Substitutions in a nanobody against Legionella ferrous iron transporter A

Our target is ferrous iron transporter A from Legionella, a small protein involved in bacterial iron uptake. Here is its sequence: MQISELKQGDKVRLVSFGATDMQYRRRLLSLGITCGVEFSVVRMAPLGCPVQIEVRGTFLTLRKDEASQLVLEHL

Our binder is a nanobody of 123 residues, which starts as follows: EVQLVESGGGLVQPGGSLRLSCAASGFTSTISVMGWFRQAPGQEREFVALILRRRDFTDYSDSARGRFTISRDNAKNTVYLQMNSLKPEDTGVYFCAADKFLPIDPDGYWRYWGQGTQVTVSS

The two are predicted to dock like this:
Amino acid sequence: MQISELKQGDKVRLVSFGATDMQYRRRLLSLGITCGVEFSVVRMAPLGCPVQIEVRGTFLTLRKDEASQLVLEHL
Amino acid sequence: EVQLVESGGGLVQPGGSLRLSCAASGFTSTISVMGWFRQAPGQEREFVALILRRRDFTDYSDSARGRFTISRDNAKNTVYLQMNSLKPEDTGVYFCAADKFLPIDPDGYWRYWGQGTQVTVSS
């Protein structure tokens, strides 16, 4: 599944980076966001704002256009 | 609500150093990341450096890397920007920013902003 299919409260695992931009992938990796990592969707703003997640105690904002290539699976 | 107050700006000669401070107050328990931005006259505001409050993680823009160091004192809810080897192109207003969520692209949205402190690098 893709990030555009997420809802608030979803718990997911990162399966692969897909065709994610190399610089964006590098930033995710530096934050410990690797294949197999689990995260939860904390907030989705009503006007189509970015997806806000928690992963291992770190809160992050993912923009849908930058993160669209990430391959996810529900837990 | 969170308030951010910058200090430490001023006039320095090229090659000089300055240390900026940003003190956070209010509901600071909601802050997980703080950062520095700068804006020269007629230019867009640009990212300089960021630091996570609870992890040992920092990031820098290409122009800052190697010359600037961001640090924190969590007991004082304060972050610092040590700026060395300053150049005229570093001139601008330096803003402190903070958020609960780290934007993966640091030029993205940040919820809280200070009023800015002027840094002028000139002979």

Numbering runs sequentially along each chain. The site on the target has a helical part, including Y24, R27, L28, S30, L31 and E66, and a part built from strands, including V42, R43, Q52 and T58 through L62. The nanobody meets it mainly with its CDR2 and CDR3 loops. However plausible they look, all the structures and binding effects here are computed, not measured. Each variant is built on the best design so far, which we call the working design, and compared with it.

We begin in CDR3 with F101->D + P106->W. The binder's F101 rests against target V42, Q52, F59 and L60, while its P106 just grazes target R27. Think of this pair as a downgrade to predicted binding. The variant cannot be placed reliably on the target, so we have no new contacts to read. A charge on a largely oily patch is a plausible cause, though the bulky tryptophan could contribute. We keep the starting design.

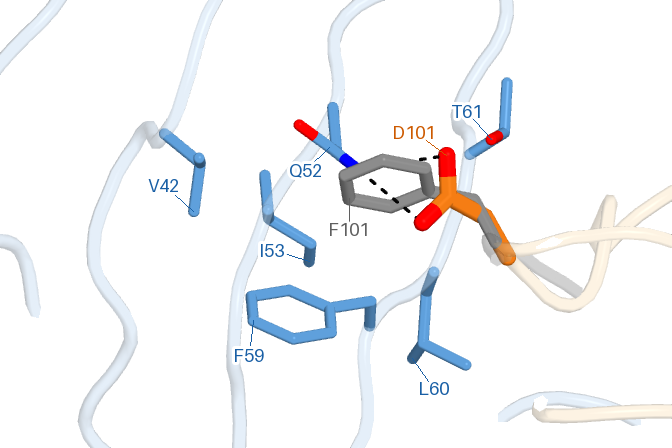
The binder's F101->D near target V42, Q52, F59 and L60, with the old side chain gray, the new one orange and target residues blue. Only one of the repeated predictions is pictured each time, with dashes for its possible hydrogen bonds; the text follows the consensus of the predictions, so the two can differ.

Next is L102->M + I104->V, also in CDR3. L102 lies against target L31 and L60 and pairs its backbone with those of F59 and T61. I104 sits among target Y24, R27, L28, L60 and L62, with a backbone hydrogen bond to R27. Benchmarked against the working design, this variant ranks higher for predicted binding. M102 preserves the leucine's contacts. V104 stops packing on target R27 and L62 but adds a backbone hydrogen bond with T61, while binder K100 comes near the like charge of target R43. The smaller valine may let the loop settle along the strand, though either substitution could be responsible. Both go forward.

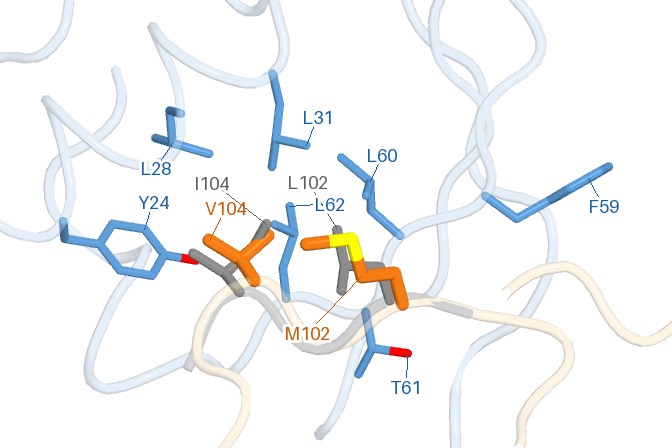
The binder's L102->M + I104->V among target Y24, L28, L31 and F59 through L62.

Now take S32->D + F101->D. S32, in CDR1, brushes target F59, part of the patch that binder F101 covers. Looking at this pair, the computed binding verdict is strongly unfavorable. No dependable bound structure emerges. Carboxylates beside a hydrophobic surface would probably lose water without finding partners to compensate, and we keep neither.

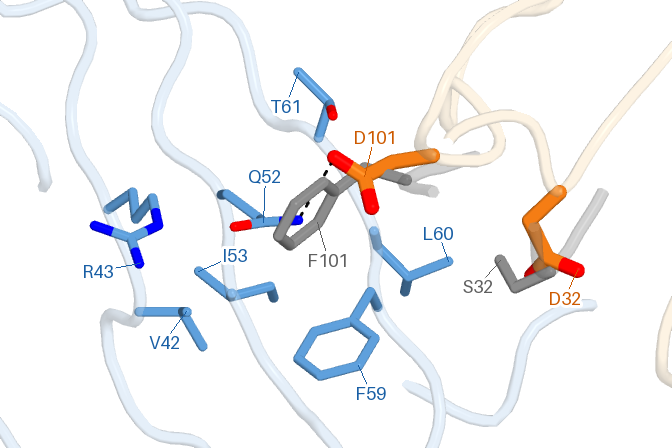
The binder's S32->D + F101->D near target V42, Q52, F59 and L60.

Consider K100->P + D105->E in CDR3. Each original residue sits near a like charge, K100 by target R43 and D105 by target E66. The binder with these substitutions is predicted to bind more avidly than the working design. P100 only skims target F59. E105 remains near target E66, but now packs against it and Y24 and forms a salt bridge with R27. Removing the lysine's repulsion could help, as could the glutamate's longer reach. Both join the working design.

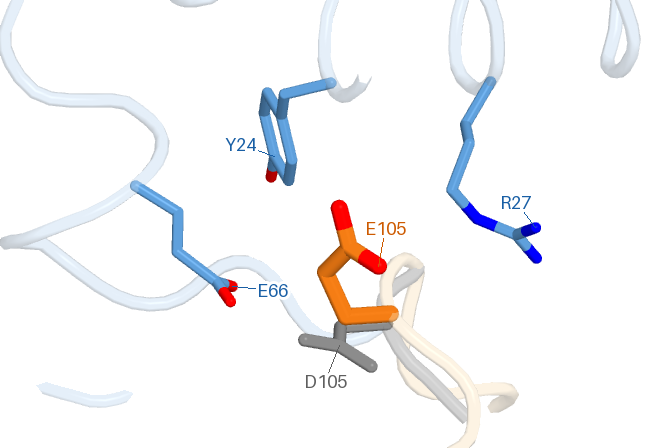
The binder's D105->E beside target Y24, R27 and E66.

In CDR2, R54->F replaces an arginine that has no lasting contact with the target. The modelled affinity, set against the working design, comes out about even. The phenylalanine finds no steady partner either, which presumably explains why such different chemistry matters so little. R54 stays.

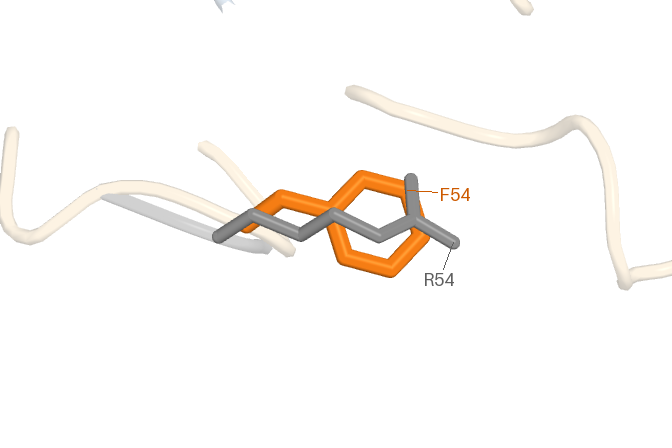
The binder's R54->F, with no target residue near enough to draw.

We turn to L52->R + F101->L. L52, in CDR2, lightly touches target T58, and binder F101 covers the patch around target V42 and F59. It would seem from the prediction that this pair leaves affinity much lower. The variant has no trustworthy placement. Leucine may be a poor substitute for a flat ring, or arginine may fit badly at the edge of the site, and we cannot separate the two. Both are set aside.

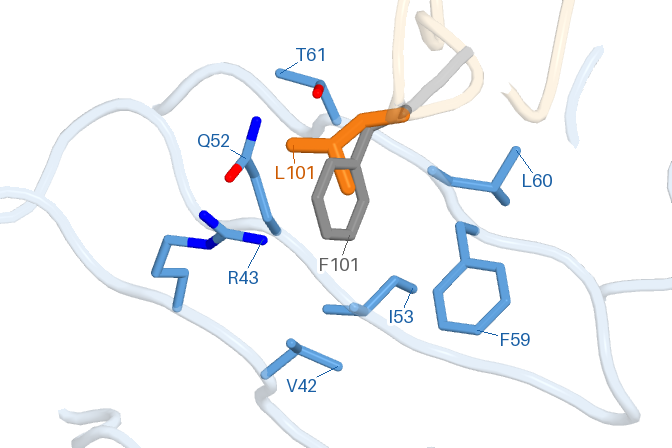
The binder's F101->L, laid onto the earlier design's pose, near target V42, Q52, F59 and L60.

With D59->N, we change the CDR2 aspartate that forms a salt bridge with target R27. Think of this as a step down in expected binding. N59 makes only glancing contact with that arginine, and binder V104 loses its backbone hydrogen bond to it. Asparagine is nearly the same size as aspartate, so the missing charge is the likely explanation. We retain D59.

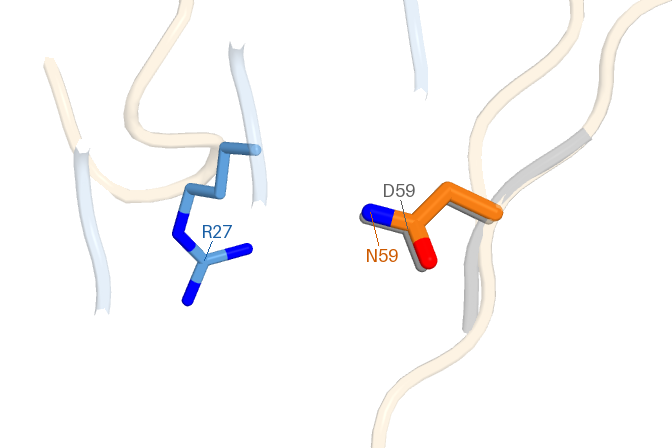
The binder's D59->N beside target R27.

Back in CDR3, E105->T replaces the glutamate that bridges to target R27 and leans on Y24 and the similarly charged E66. Benchmarked against the working design, this variant ranks higher for computed binding. T105 hydrogen bonds to target E66, and binder V104 gains packing against target L31 and L62. Trading repulsion for a hydrogen bond, with closer packing next door, appears to outweigh the lost salt bridge. We carry T105 forward.

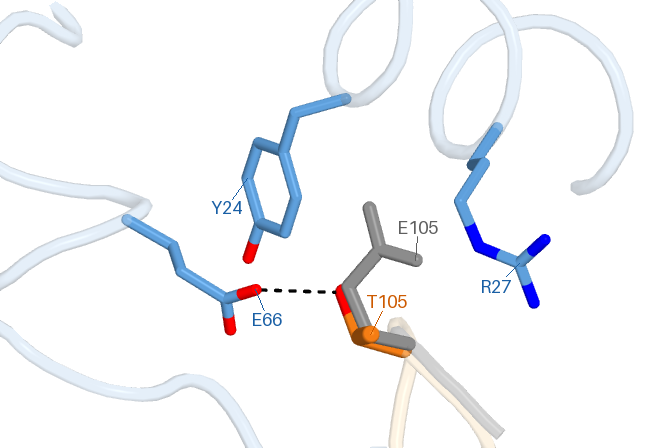
The binder's E105->T beside target Y24, R27 and E66.

F57->Y + P100->F involves both loops. F57, in CDR2, lies on target S30 and L31, while P100 scarcely reaches target F59. Looking at this pair, the predicted binding verdict is roughly neutral. Y57 keeps the packing and adds a hydrogen bond to target S30, and F100 settles against target F59. However, target R27 loses its hydrogen bond to the backbone of binder V104 and its packing with binder P106. The gains and losses may cancel, and the working design is unchanged.

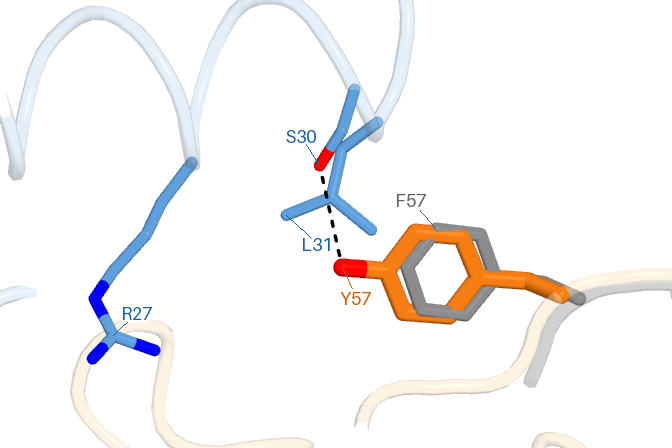
The binder's F57->Y near target R27, S30 and L31.

Now comes R55->K + D59->F, within CDR2. R55 hydrogen bonds to target T58 and the backbone of L31, and D59 pairs with target R27. The binder with these changes is expected to bind less avidly than the working design. K55 bonds instead to the backbone of target R56 and merely rests against T58. The new phenylalanine lies on target R27 without offsetting its charge. Binder F57 also loses touch with target S30, and binder P106 no longer packs on target R27. The original polar interactions seem worth more than their replacements, and we keep them.

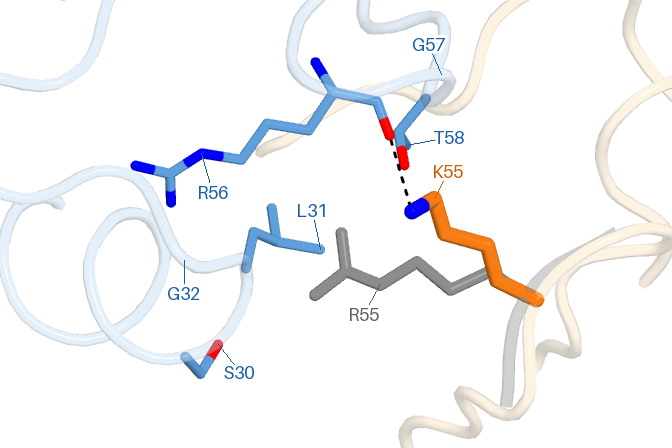
The binder's R55->K near target L31, R56 and T58.

In F101->E + T105->I, we alter the ring on the target's strands and the threonine bonded to target E66. The predicted affinity, set against the working design, comes out far behind. We get no reliable picture of the complex. An acid at binder position 101 is again a reasonable suspect, although isoleucine also removes a hydrogen-bonding hydroxyl. Neither is adopted.

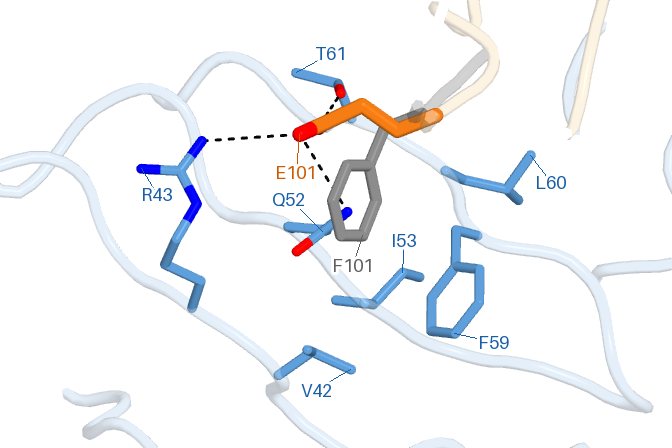
The binder's F101->E near target V42, Q52, F59 and L60.

R55->M changes only the arginine that bonds to target T58 and the L31 backbone. It would seem that this leaves modelled affinity lower. Methionine touches target L31, but its side chain cannot donate hydrogen bonds. That suggests the arginine's polar tip matters beyond the length of its chain, and R55 remains.

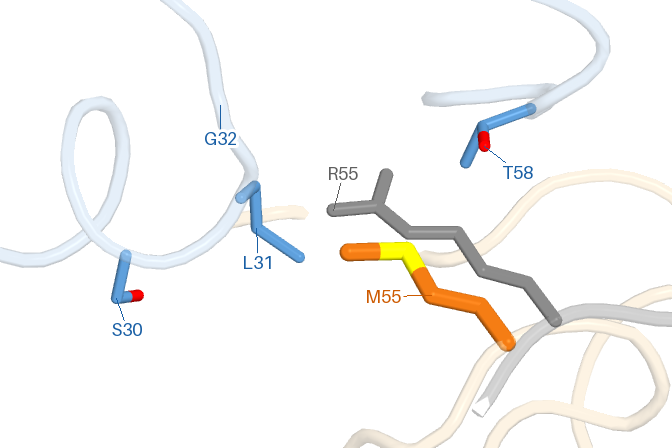
The binder's R55->M near target S30, L31, G32 and T58.

D59->W + F101->W replaces both the salt bridge partner of target R27 and the ring lying on target V42, Q52, F59 and L60. Think of this pair as a large downgrade to predicted binding. W59 spreads over target R27 and L31 and hydrogen bonds to S30, W101 touches the same residues as before, and binder T105 gains a hydrogen bond to target R27. These contacts hardly explain so large a loss, though the missing charge and added bulk are candidates. We leave both behind.

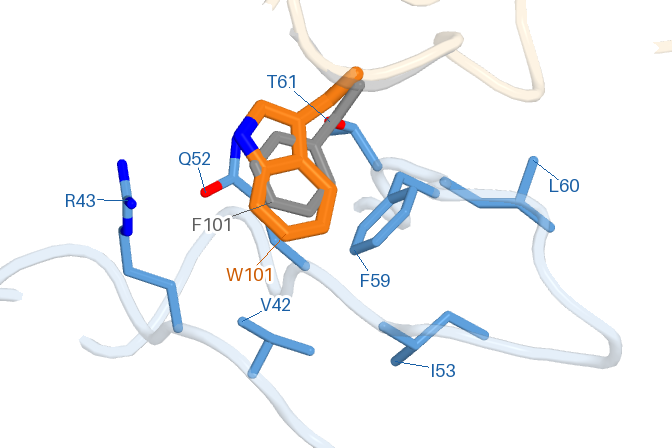
The binder's F101->W near target V42, Q52, F59 and L60.

Next, F101->Y + T105->F adds a hydroxyl to that same ring and removes the one bonded to target E66. Benchmarked against the working design, the variant ranks lower for predicted binding. Y101 retains the ring's neighbors, and F105 lies across target Q23, Y24, R27 and E66. Binder S32 and V104 gain packing on target F59 and R27, respectively. But V104 loses its contact with target L31 and its backbone bond with T61, and binder F57 parts from target S30. The larger side chains may shift the loop out of its seat. Neither is kept.

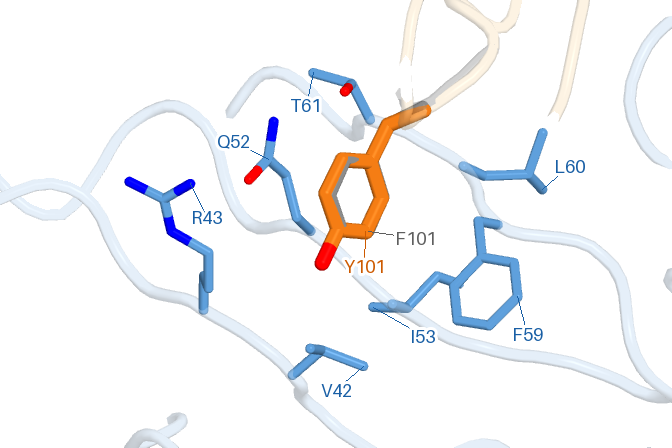
The binder's F101->Y near target V42, Q52, F59 and L60.

Consider F57->M + P103->A. F57 covers target S30 and L31, while P103, in CDR3, just brushes target T61. Here the computed binding verdict is strongly unfavorable. M57 reaches only target L31, A103 still grazes target T61, and binder V104 loses contact with target L62. The cost could come from losing the broad ring, from loosening a loop that proline had stiffened, or from both. The working design stands.

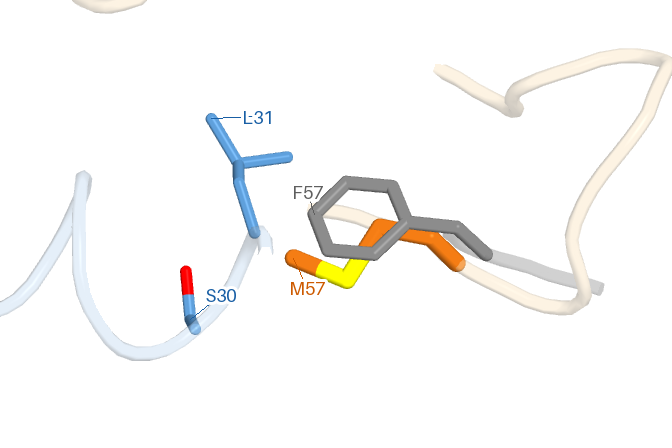
The binder's F57->M beside target S30 and L31.

R55->N + F101->L changes the arginine bonded to target L31 and T58, along with the ring on the target's strands. This binder is predicted to bind far less avidly than the working design. Its position on the target is too uncertain to interpret. Both side chains are smaller and may fall short of their former partners, and we take neither.

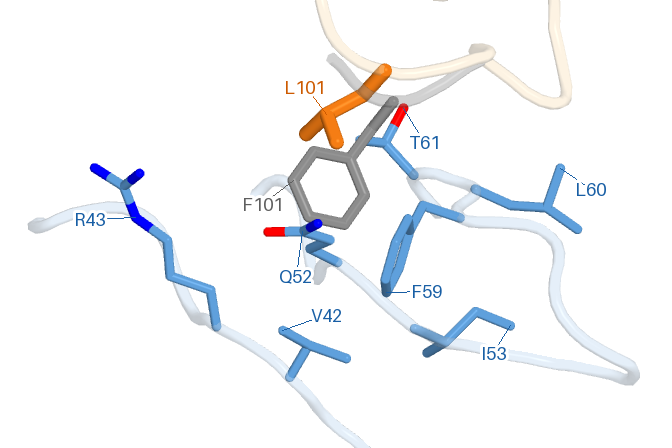
The binder's F101->L near target V42, Q52, F59 and L60.

Now take F101->W by itself, replacing the phenylalanine against target V42, Q52, F59 and L60. Its computed affinity, set against the working design, comes out far behind. Tryptophan touches those same residues, so the contacts do not account for the drop. Perhaps its larger ring fits the patch poorly, which could also explain much of the result with two tryptophans. F101 stays.

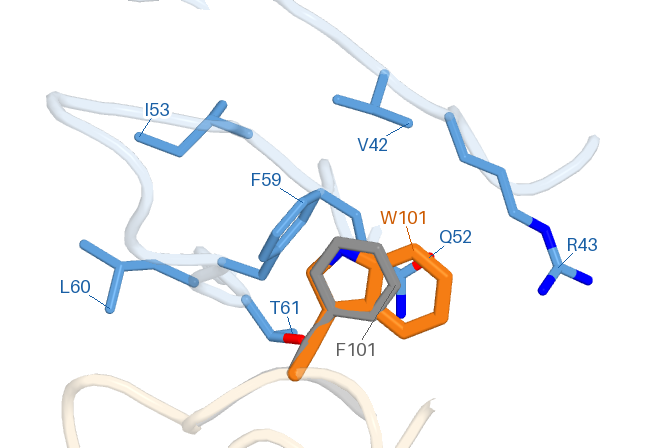
The binder's F101->W among target V42, R43, Q52, F59 and L60.

The best design overall therefore carries K100->P + L102->M + I104->V + D105->T. It is predicted to bind far better than the start, and its interface is modelled with confidence. Here is its sequence: EVQLVESGGGLVQPGGSLRLSCAASGFTSTISVMGWFRQAPGQEREFVALILRRRDFTDYSDSARGRFTISRDNAKNTVYLQMNSLKPEDTGVYFCAADPFMPVTPDGYWRYWGQGTQVTVSS

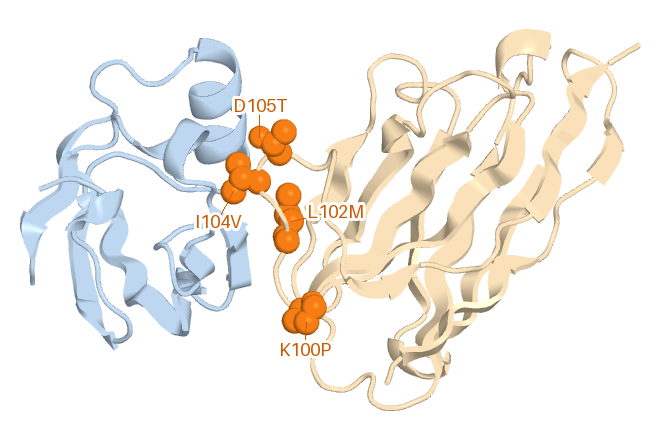
The whole final complex, with the target pale blue, the binder pale orange and the side chains that differ from the start as orange spheres.

So what does this target want from a binder? In CDR3, the predictions favor phenylalanine at 101, on the patch formed by target V42, Q52, F59 and L60. Every variant that replaces it fares worse, although only tryptophan is tested alone. They favor methionine at binder 102 and valine at 104, judged as a pair, with hydrophobic side chains between helix and strand and backbones bonded to the strand. At binder 105, they prefer a small, neutral hydrogen-bonding residue to an acid facing target E66. Proline at binder 100 belongs to a favorable pair, but its own contribution is unresolved.

In CDR2, the predictions favor arginine at 55 for hydrogen bonds to target L31 and T58, a negative charge at 59 for target R27, and probably an aromatic ring at 57 over target S30 and L31. Binder position 54 seems to matter little. They argue against stripping away those polar interactions, against putting charge or extra bulk at binder 101, and against assuming that a larger side chain helps simply because it touches more of the target.